# Reading side-chain swaps in a minibinder against a CHAP domain

The surface this binder covers is made of several loops and a short stretch of helix on a CHAP domain-containing protein from Enterobacterales. The binder, a 79-residue miniprotein, lays its second and third helices across it.

Target sequence: MAWDKHKAVEYARIHAGNSSQKRCAHFVSEAIRHGGAHIHNTPHAKDMASNLYAAGFRPVFGEPREGDIAVIQPIAGHPSGHTSIYDGHGTWYSDFKQYSMYPGAAWRNARPAYQLYRQD

Starting binder sequence: QRRLSAAEIARRYRAELERVRRQTGGSRDAMARVYEKYEDLVERHLPARDKQGALRAMQRVLEENMAEAARRRRRRRQQ

The two are predicted to dock like this:
Amino acid sequence: MAWDKHKAVEYARIHAGNSSQKRCAHFVSEAIRHGGAHIHNTPHAKDMASNLYAAGFRPVFGEPREGDIAVIQPIAGHPSGHTSIYDGHGTWYSDFKQYSMYPGAAWRNARPAYQLYRQD
Amino acid sequence: QRRLSAAEIARRYRAELERVRRQTGGSRDAMARVYEKYEDLVERHLPARDKQGALRAMQRVLEENMAEAARRRRRRRQQ
Repeated sequence: MAWDKHKAVEYARIHAGNSSQKRCAHFVSEAIRHGGAHIHNTPHAKDMASNLYAAGFRPVFGEPREGDIAVIQPIAGHPSGHTSIYDGHGTWYSDFKQYSMYPGAAWRNARPAYQLYRQD
Repeated sequence: QRRLSAAEIARRYRAELERVRRQTGGSRDAMARVYEKYEDLVERHLPARDKQGALRAMQRVLEENMAEAARRRRRRRQQ
């Protein structure tokens, strides 16, 4: 029932690469499962919200906290959107390590819609 | 419209990152912003085959500076 966000974040940190592998939804879902939350697979980050809800996550607003999941809407050239898990200290993990929620210059310039999801 | 080489980007990045670390007392956010500024320059100026290596090197430098800043903060608390 309870999930261990610390385990999830640590799993994500260990497995994140240096650059995109176009598998962010898979990596984040594996990290969530490693923390003990039951989440179904989806191929596209933009479709993560319903799976997060089913796993007990809820949308949150304001400052991110450890274990929060970002789901970011698509931009040109990136039709699947993006997703990552926050470490509580400024780093976000998807299939790679990010130093901001938006994973690159194209995302930061476009500033697409996003939603944070949390389970305490 | 100046063309920037990988070597010039790396030199400017390292200098600006170290300066910002000193000037902000090791602000993680300020240093991450420097990284993101130069990530944008890499994306605009380098061919695709060189981007991954450049970004990896920049990440290493960023993490070294963040670790140094954290170590200095711990020493100040112990004094």

All structures and binding changes here are computed predictions, with no measurement to confirm them. Each candidate makes one swap in the parent sequence, the best binder so far, and scoring above it means better predicted binding.

## Arginine in place of Gln59

Problem: What does arginine do at position 59, in the binder's third helix?

Solution: The candidate scores above the starting sequence and becomes the parent. Gln59 hydrogen-bonds to the backbone of target Asn18 and rests on target Tyr99. Arginine gives up that packing but bonds to the backbones of both Asn18 and Lys97. A long, positive side chain probably suits these backbone oxygens, although contacts also change elsewhere.

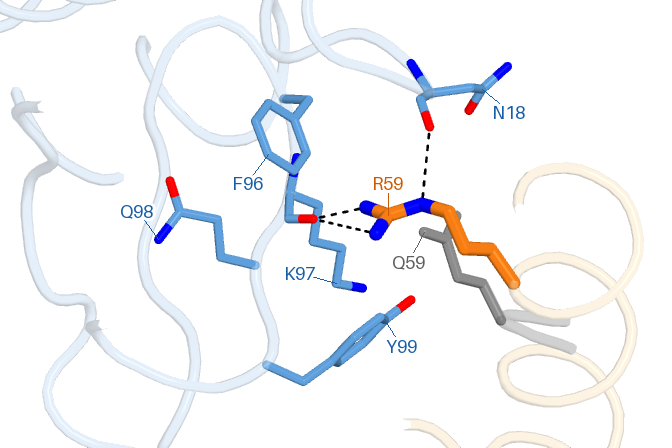
Arginine (orange) in place of Gln59 (gray), with target residues including Asn18, Lys97 and Tyr99 in blue. Throughout, dashed lines are the polar contacts of just the one model drawn; the text counts only contacts that most of the models share.

## Aspartate in place of Glu63

Problem: Can a shorter acid serve at position 63, in the third helix?

Solution: It scores below the parent. Glu63 forms a salt bridge with target Lys97 and both hydrogen-bonds to and lies against target Tyr99. Aspartate keeps only the hydrogen bond, apparently lacking the reach for the rest.

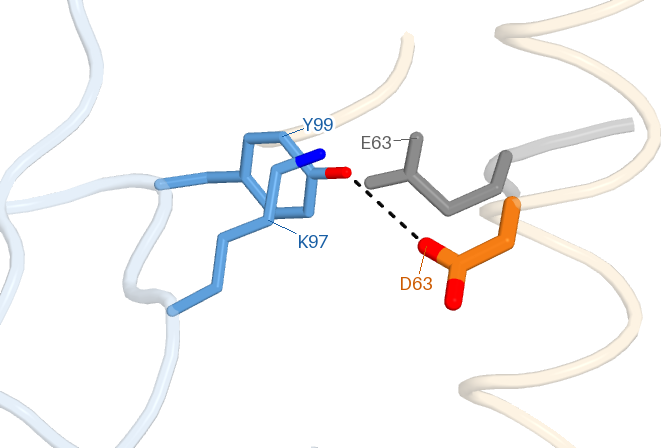
Aspartate in place of Glu63, beside target Lys97 and Tyr99.

## Tyrosine in place of Leu62

Problem: How does an aromatic ring fare at neighbouring position 62?

Solution: The result falls far below the parent. Leu62 sits against target Tyr99, while the tyrosine version has no reliably predicted placement. Crowding by the larger, polar-tipped ring is plausible but unproven.

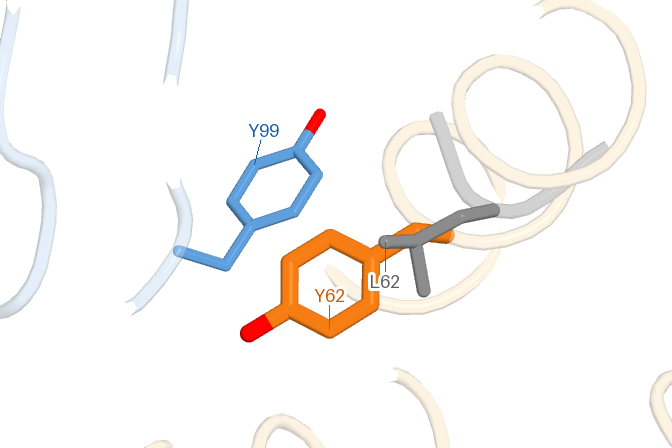
Tyrosine in place of Leu62, near target Tyr99.

## Methionine in place of Glu39

Problem: What follows from a nonpolar side chain at position 39, in the second helix?

Solution: This candidate scores far below the parent. Glu39 touches target Gly104 and pairs with target Arg108. Methionine cannot supply that charge, which may be why no dependable complex emerges.

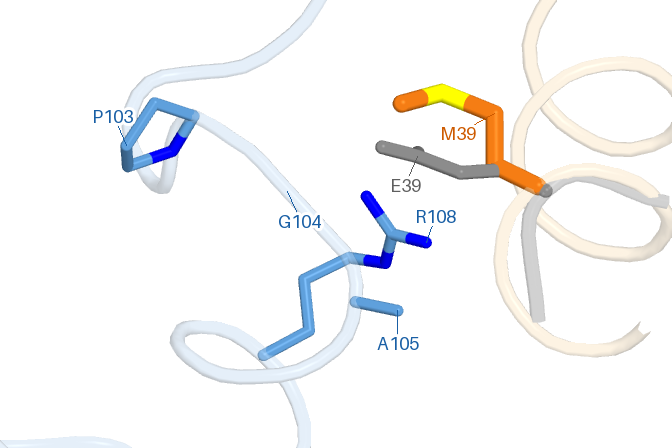
Methionine in place of Glu39, overlaid on the earlier pose near target Gly104, Ala105 and Arg108.

## Leucine in place of Arg56

Problem: What happens when position 56, in the third helix, trades charge for a compact hydrocarbon?

Solution: Leucine scores above the parent and is carried forward. Arg56 by now only grazes target Ser19, whereas leucine settles against target Asn18. That packing seems worth more than a flexible, unpaired charge, even though binder Glu36 loses its salt bridge to target Arg108.

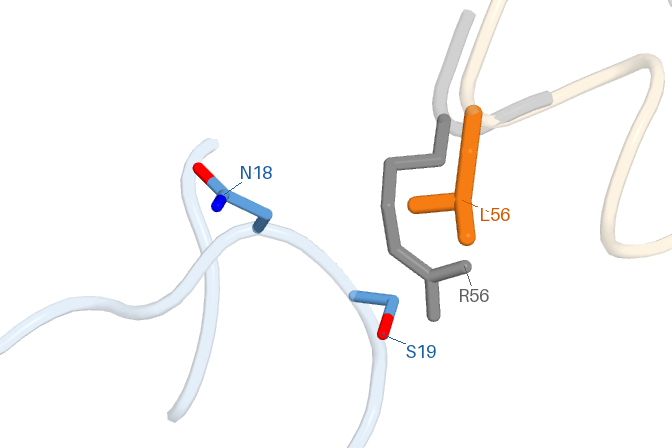
Leucine in place of Arg56, beside target Asn18 and Ser19.

## Aspartate in place of Glu63, alongside Leu56

Problem: How does aspartate at position 63 fare in the new parent?

Solution: This time it lands far below. Again the salt bridge to target Lys97 and the packing on Tyr99 disappear, leaving the hydrogen bond. Binder Tyr35 comes off Tyr99, as it does in the earlier aspartate candidate, and binder Arg59 now also loses its bond to target Asn18, perhaps deepening the penalty.

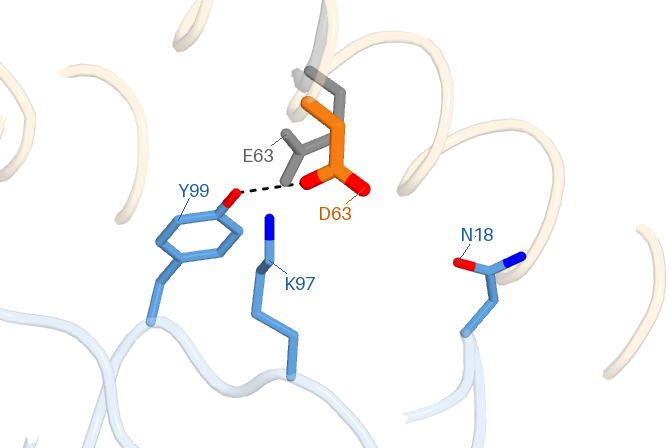
Aspartate in place of Glu63, with target Asn18, Lys97 and Tyr99.

## Phenylalanine in place of Glu36

Problem: Is a ring preferable to an acid at position 36, in the second helix?

Solution: Phenylalanine scores below the parent. Glu36 hydrogen-bonds to target Ser100 and, through its own backbone, to target Arg108, which it also lies against. The ring touches Tyr99, Ser100 and Arg108 but makes neither bond, and binder Asp40 loses its salt bridge to Arg108. Extra packing appears not to repay these polar losses.

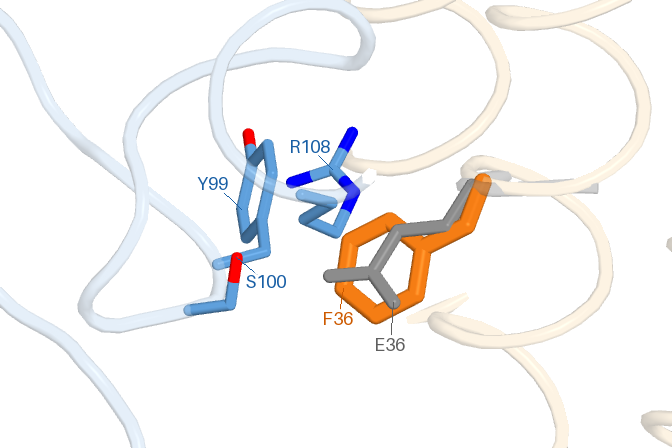
Phenylalanine in place of Glu36, among target Tyr99, Ser100 and Arg108.

## Glutamine in place of Glu39

Problem: What if position 39 keeps its shape but becomes neutral?

Solution: The candidate scores below the parent. Glu39 pairs with target Arg108, rests on Gly104 and Ala105, and bonds to the Ala105 backbone. Glutamine merely brushes target Phe96, Pro103 and Gly104. The binder shifts, bringing its Asp29 and the like-charged Arg33 up to Arg108. Since the shape hardly changes, the negative charge probably helps fix the pose.

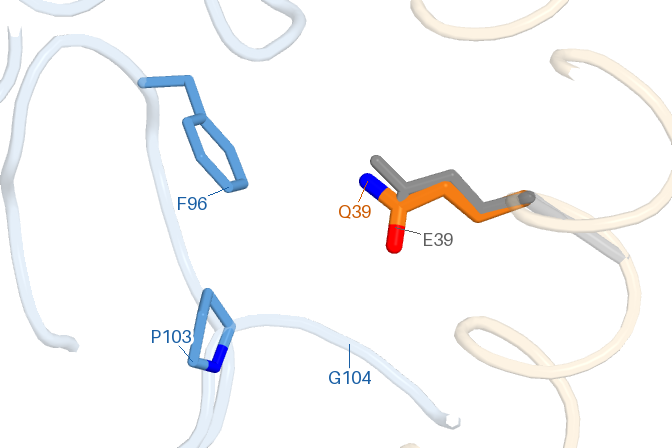
Glutamine in place of Glu39, with the old binder overlaid on the new pose near target Phe96, Pro103 and Gly104.

## Aspartate in place of Ala32

Problem: What does an acid do at position 32, in the second helix?

Solution: It scores far below the parent. Ala32 makes only glancing contact with target Tyr99, and with aspartate the binder's placement becomes uncertain. One possible cause is the cost of shielding a charge from water beside an aromatic ring.

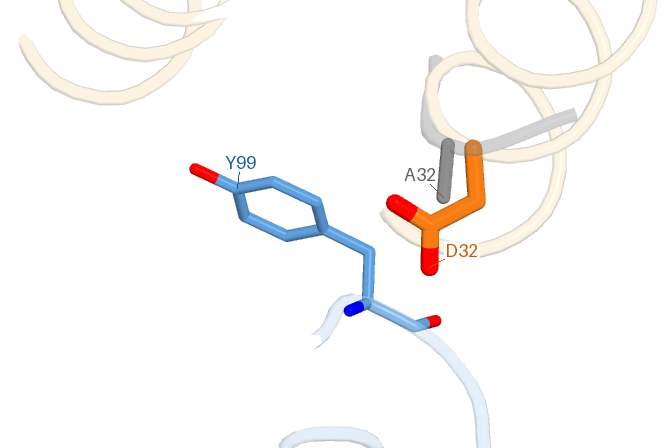
Aspartate in place of Ala32, overlaid on the earlier pose beside target Tyr99.

## Arginine in place of Met66

Problem: How does a positive charge fare at position 66, in the third helix?

Solution: Arginine comes in below the parent. Both side chains lean on target Tyr99, but arginine brings its charge close to target Lys97, and binder Glu63 stops packing on Tyr99. Repulsion likely contributes, and a restored salt bridge from binder Glu36 to target Arg108 does not compensate.

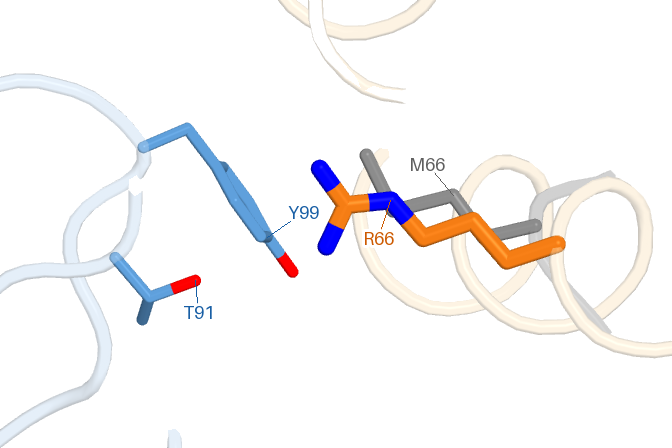
Arginine in place of Met66, near target Thr91 and Tyr99.

## Valine in place of Ala32

Problem: What about a branched, nonpolar side chain at position 32?

Solution: Valine scores above the parent, and the swap is kept. It turns alanine's faint touch on target Tyr99 into real packing, and binder Glu36 regains its salt bridge to target Arg108. Taken with the aspartate result, this suggests a small gap that prefers hydrocarbon.

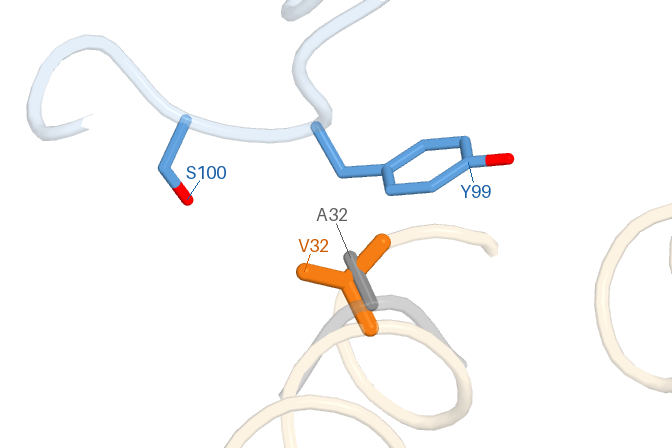
Valine in place of Ala32, beside target Tyr99 and Ser100.

## Isoleucine in place of Tyr35

Problem: Can an aliphatic side chain stand in at position 35, in the second helix?

Solution: The swap scores below the parent. Tyr35 lies against target Tyr99, but isoleucine makes no lasting contact with the target, presumably because it is too short. Binder Glu39 also slips off target Gly104.

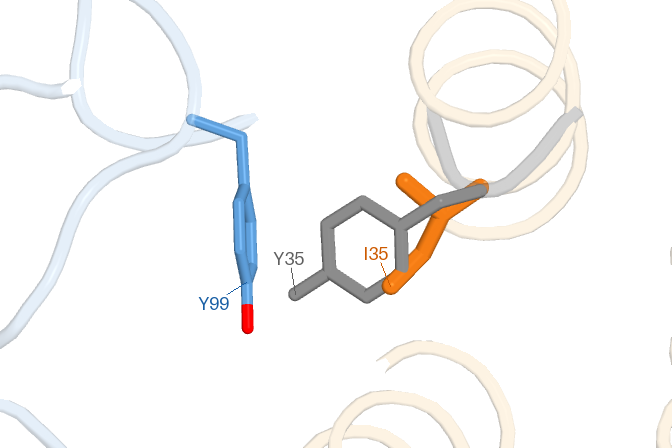
Isoleucine in place of Tyr35, near target Tyr99.

## Lysine in place of Arg59

Problem: Does it matter which basic residue occupies position 59?

Solution: Lysine scores about level with the parent, so arginine stays. Lysine keeps the bond to the backbone of target Asn18, while losing the one to Lys97 and the Tyr99 packing that Arg59 has in this parent. Those extras seem dispensable, which points to length and charge as the likelier advantage over glutamine.

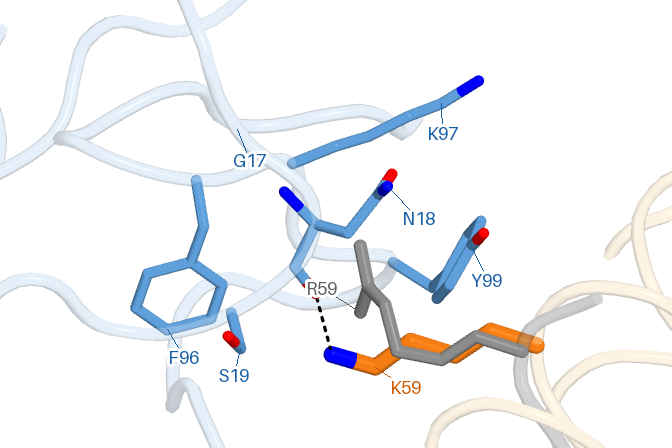
Lysine in place of Arg59, with target Asn18, Lys97 and Tyr99.

## Leucine in place of Arg28

Problem: What does the arginine-to-leucine exchange do at position 28, in the second helix?

Solution: Here it scores far below the parent. Arg28 lies on target Gly90 and hydrogen-bonds to its backbone and to Thr91. Leucine, shorter and without side-chain donors, loses steady contact altogether. Unlike Arg56, this arginine has polar partners, which probably explains the opposite result.

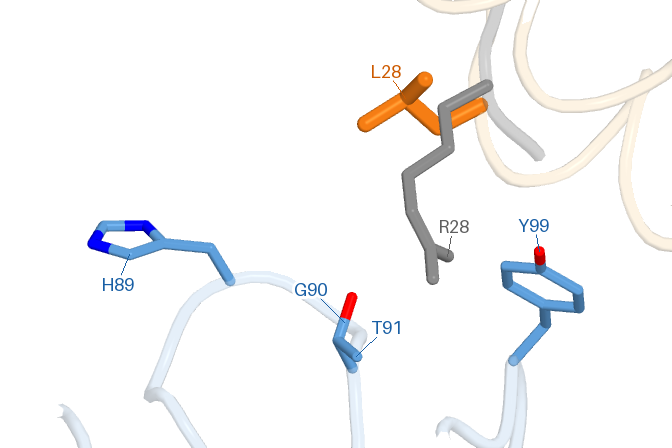
Leucine in place of Arg28, near target His89, Gly90 and Thr91.

## Tyrosine in place of Glu39

Problem: How does a large, polar aromatic fare at position 39?

Solution: Tyrosine ends up far below the parent. No trustworthy arrangement replaces the one in which Glu39 meets target Gly104, Ala105 and Arg108. Bulk may add to the trouble, but what methionine, glutamine and tyrosine share is the missing negative charge.

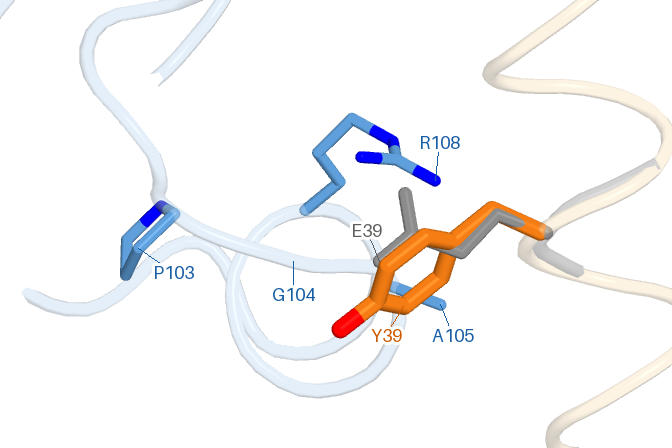
Tyrosine in place of Glu39, overlaid on the earlier pose near target Gly104, Ala105 and Arg108.

## Alanine in place of Asp40

Problem: What happens when the neighbouring acid, at position 40, is trimmed away?

Solution: The candidate scores roughly even with the parent, which keeps Asp40. A salt bridge to target Arg108 gives way to a light touch on target Ala105. With binder Glu36 and Glu39 already paired to that arginine, a further acid may be redundant.

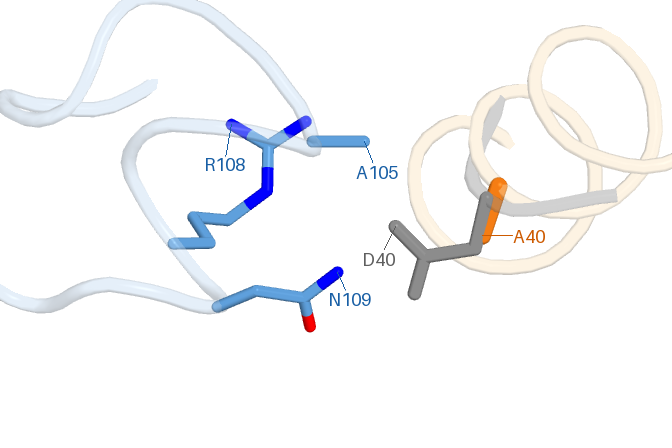
Alanine in place of Asp40, beside target Ala105, Arg108 and Asn109.

## Arginine in place of Glu43

Problem: What does reversing the charge do at position 43, further along the second helix?

Solution: The reversal scores far below the parent. Glu43 rests on target Ala105, whereas arginine finds no stable partner. Binder Glu36 and Asp40 also lose bonds to target Arg108, and binder Glu39 leaves Gly104. Added positive charge may unsettle this acidic patch, though no direct repulsion is seen.

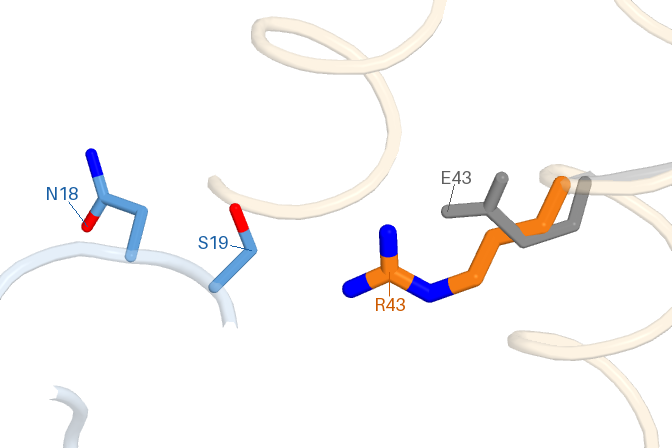
Arginine in place of Glu43, with the old binder overlaid on the new pose and target Asn18 and Ser19 drawn.

## Isoleucine in place of Glu63

Problem: Can a hydrophobic side chain serve at position 63?

Solution: Isoleucine scores far below the parent. The salt bridge to target Lys97 and the hydrogen bond to Tyr99 vanish, leaving only a graze of the ring, and binder Tyr35 again loses Tyr99. With the aspartate results, this implies that the position needs both charge and reach.

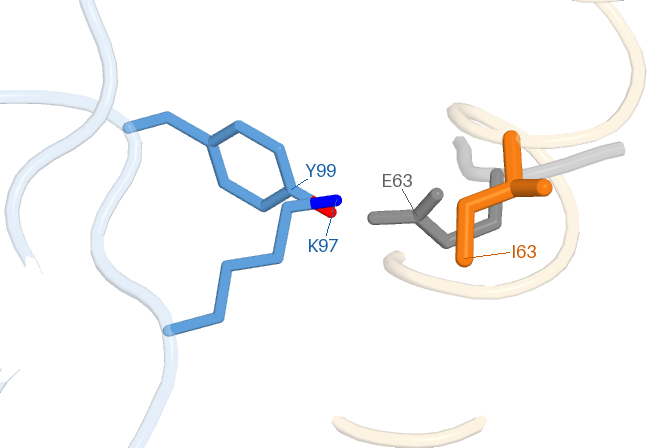
Isoleucine in place of Glu63, beside target Lys97 and Tyr99.

## The resulting binder

The best design carries arginine in place of Gln59, leucine in place of Arg56 and valine in place of Ala32. It scores far above the starting sequence, and its interface is predicted with confidence.

Final binder sequence: QRRLSAAEIARRYRAELERVRRQTGGSRDAMVRVYEKYEDLVERHLPARDKQGALLAMRRVLEENMAEAARRRRRRRQQ

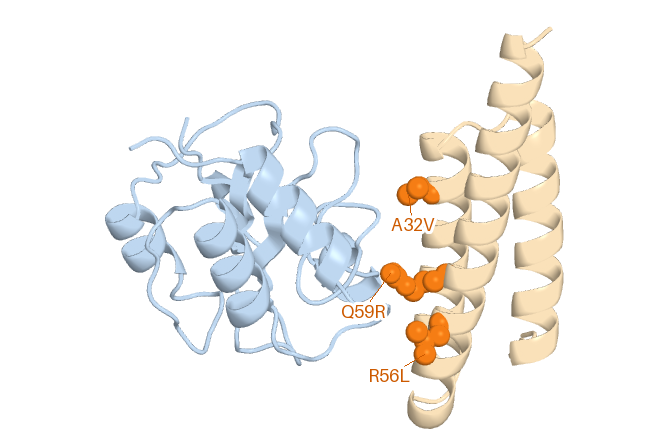
The whole final complex, with the target pale blue, the binder pale orange and the side chains that differ from the start as orange spheres.

## What this target wants from a binder

The predictions favor close packing around target Tyr99, supplied by binder Val32, Tyr35 and Leu62. They disfavor an acid at 32, a shorter side chain at 35 and a bulky ring at 62.

Around that centre, they favor well-placed polar partners. Binder Glu63 spans target Lys97 and Tyr99, Glu39 pairs with Arg108, Glu36 engages Ser100 and Arg108, and Arg28 holds the loop at Gly90 and Thr91. Beside target Asn18, they favor leucine at 56 and either arginine or lysine at 59, while position 40 tolerates alanine.

The changes to avoid, by these predictions, are shortening Glu63, removing the charge at 28, 36, 39 or 63, and placing arginine at 43 or 66, on the parts of the binder that face the target's positive residues.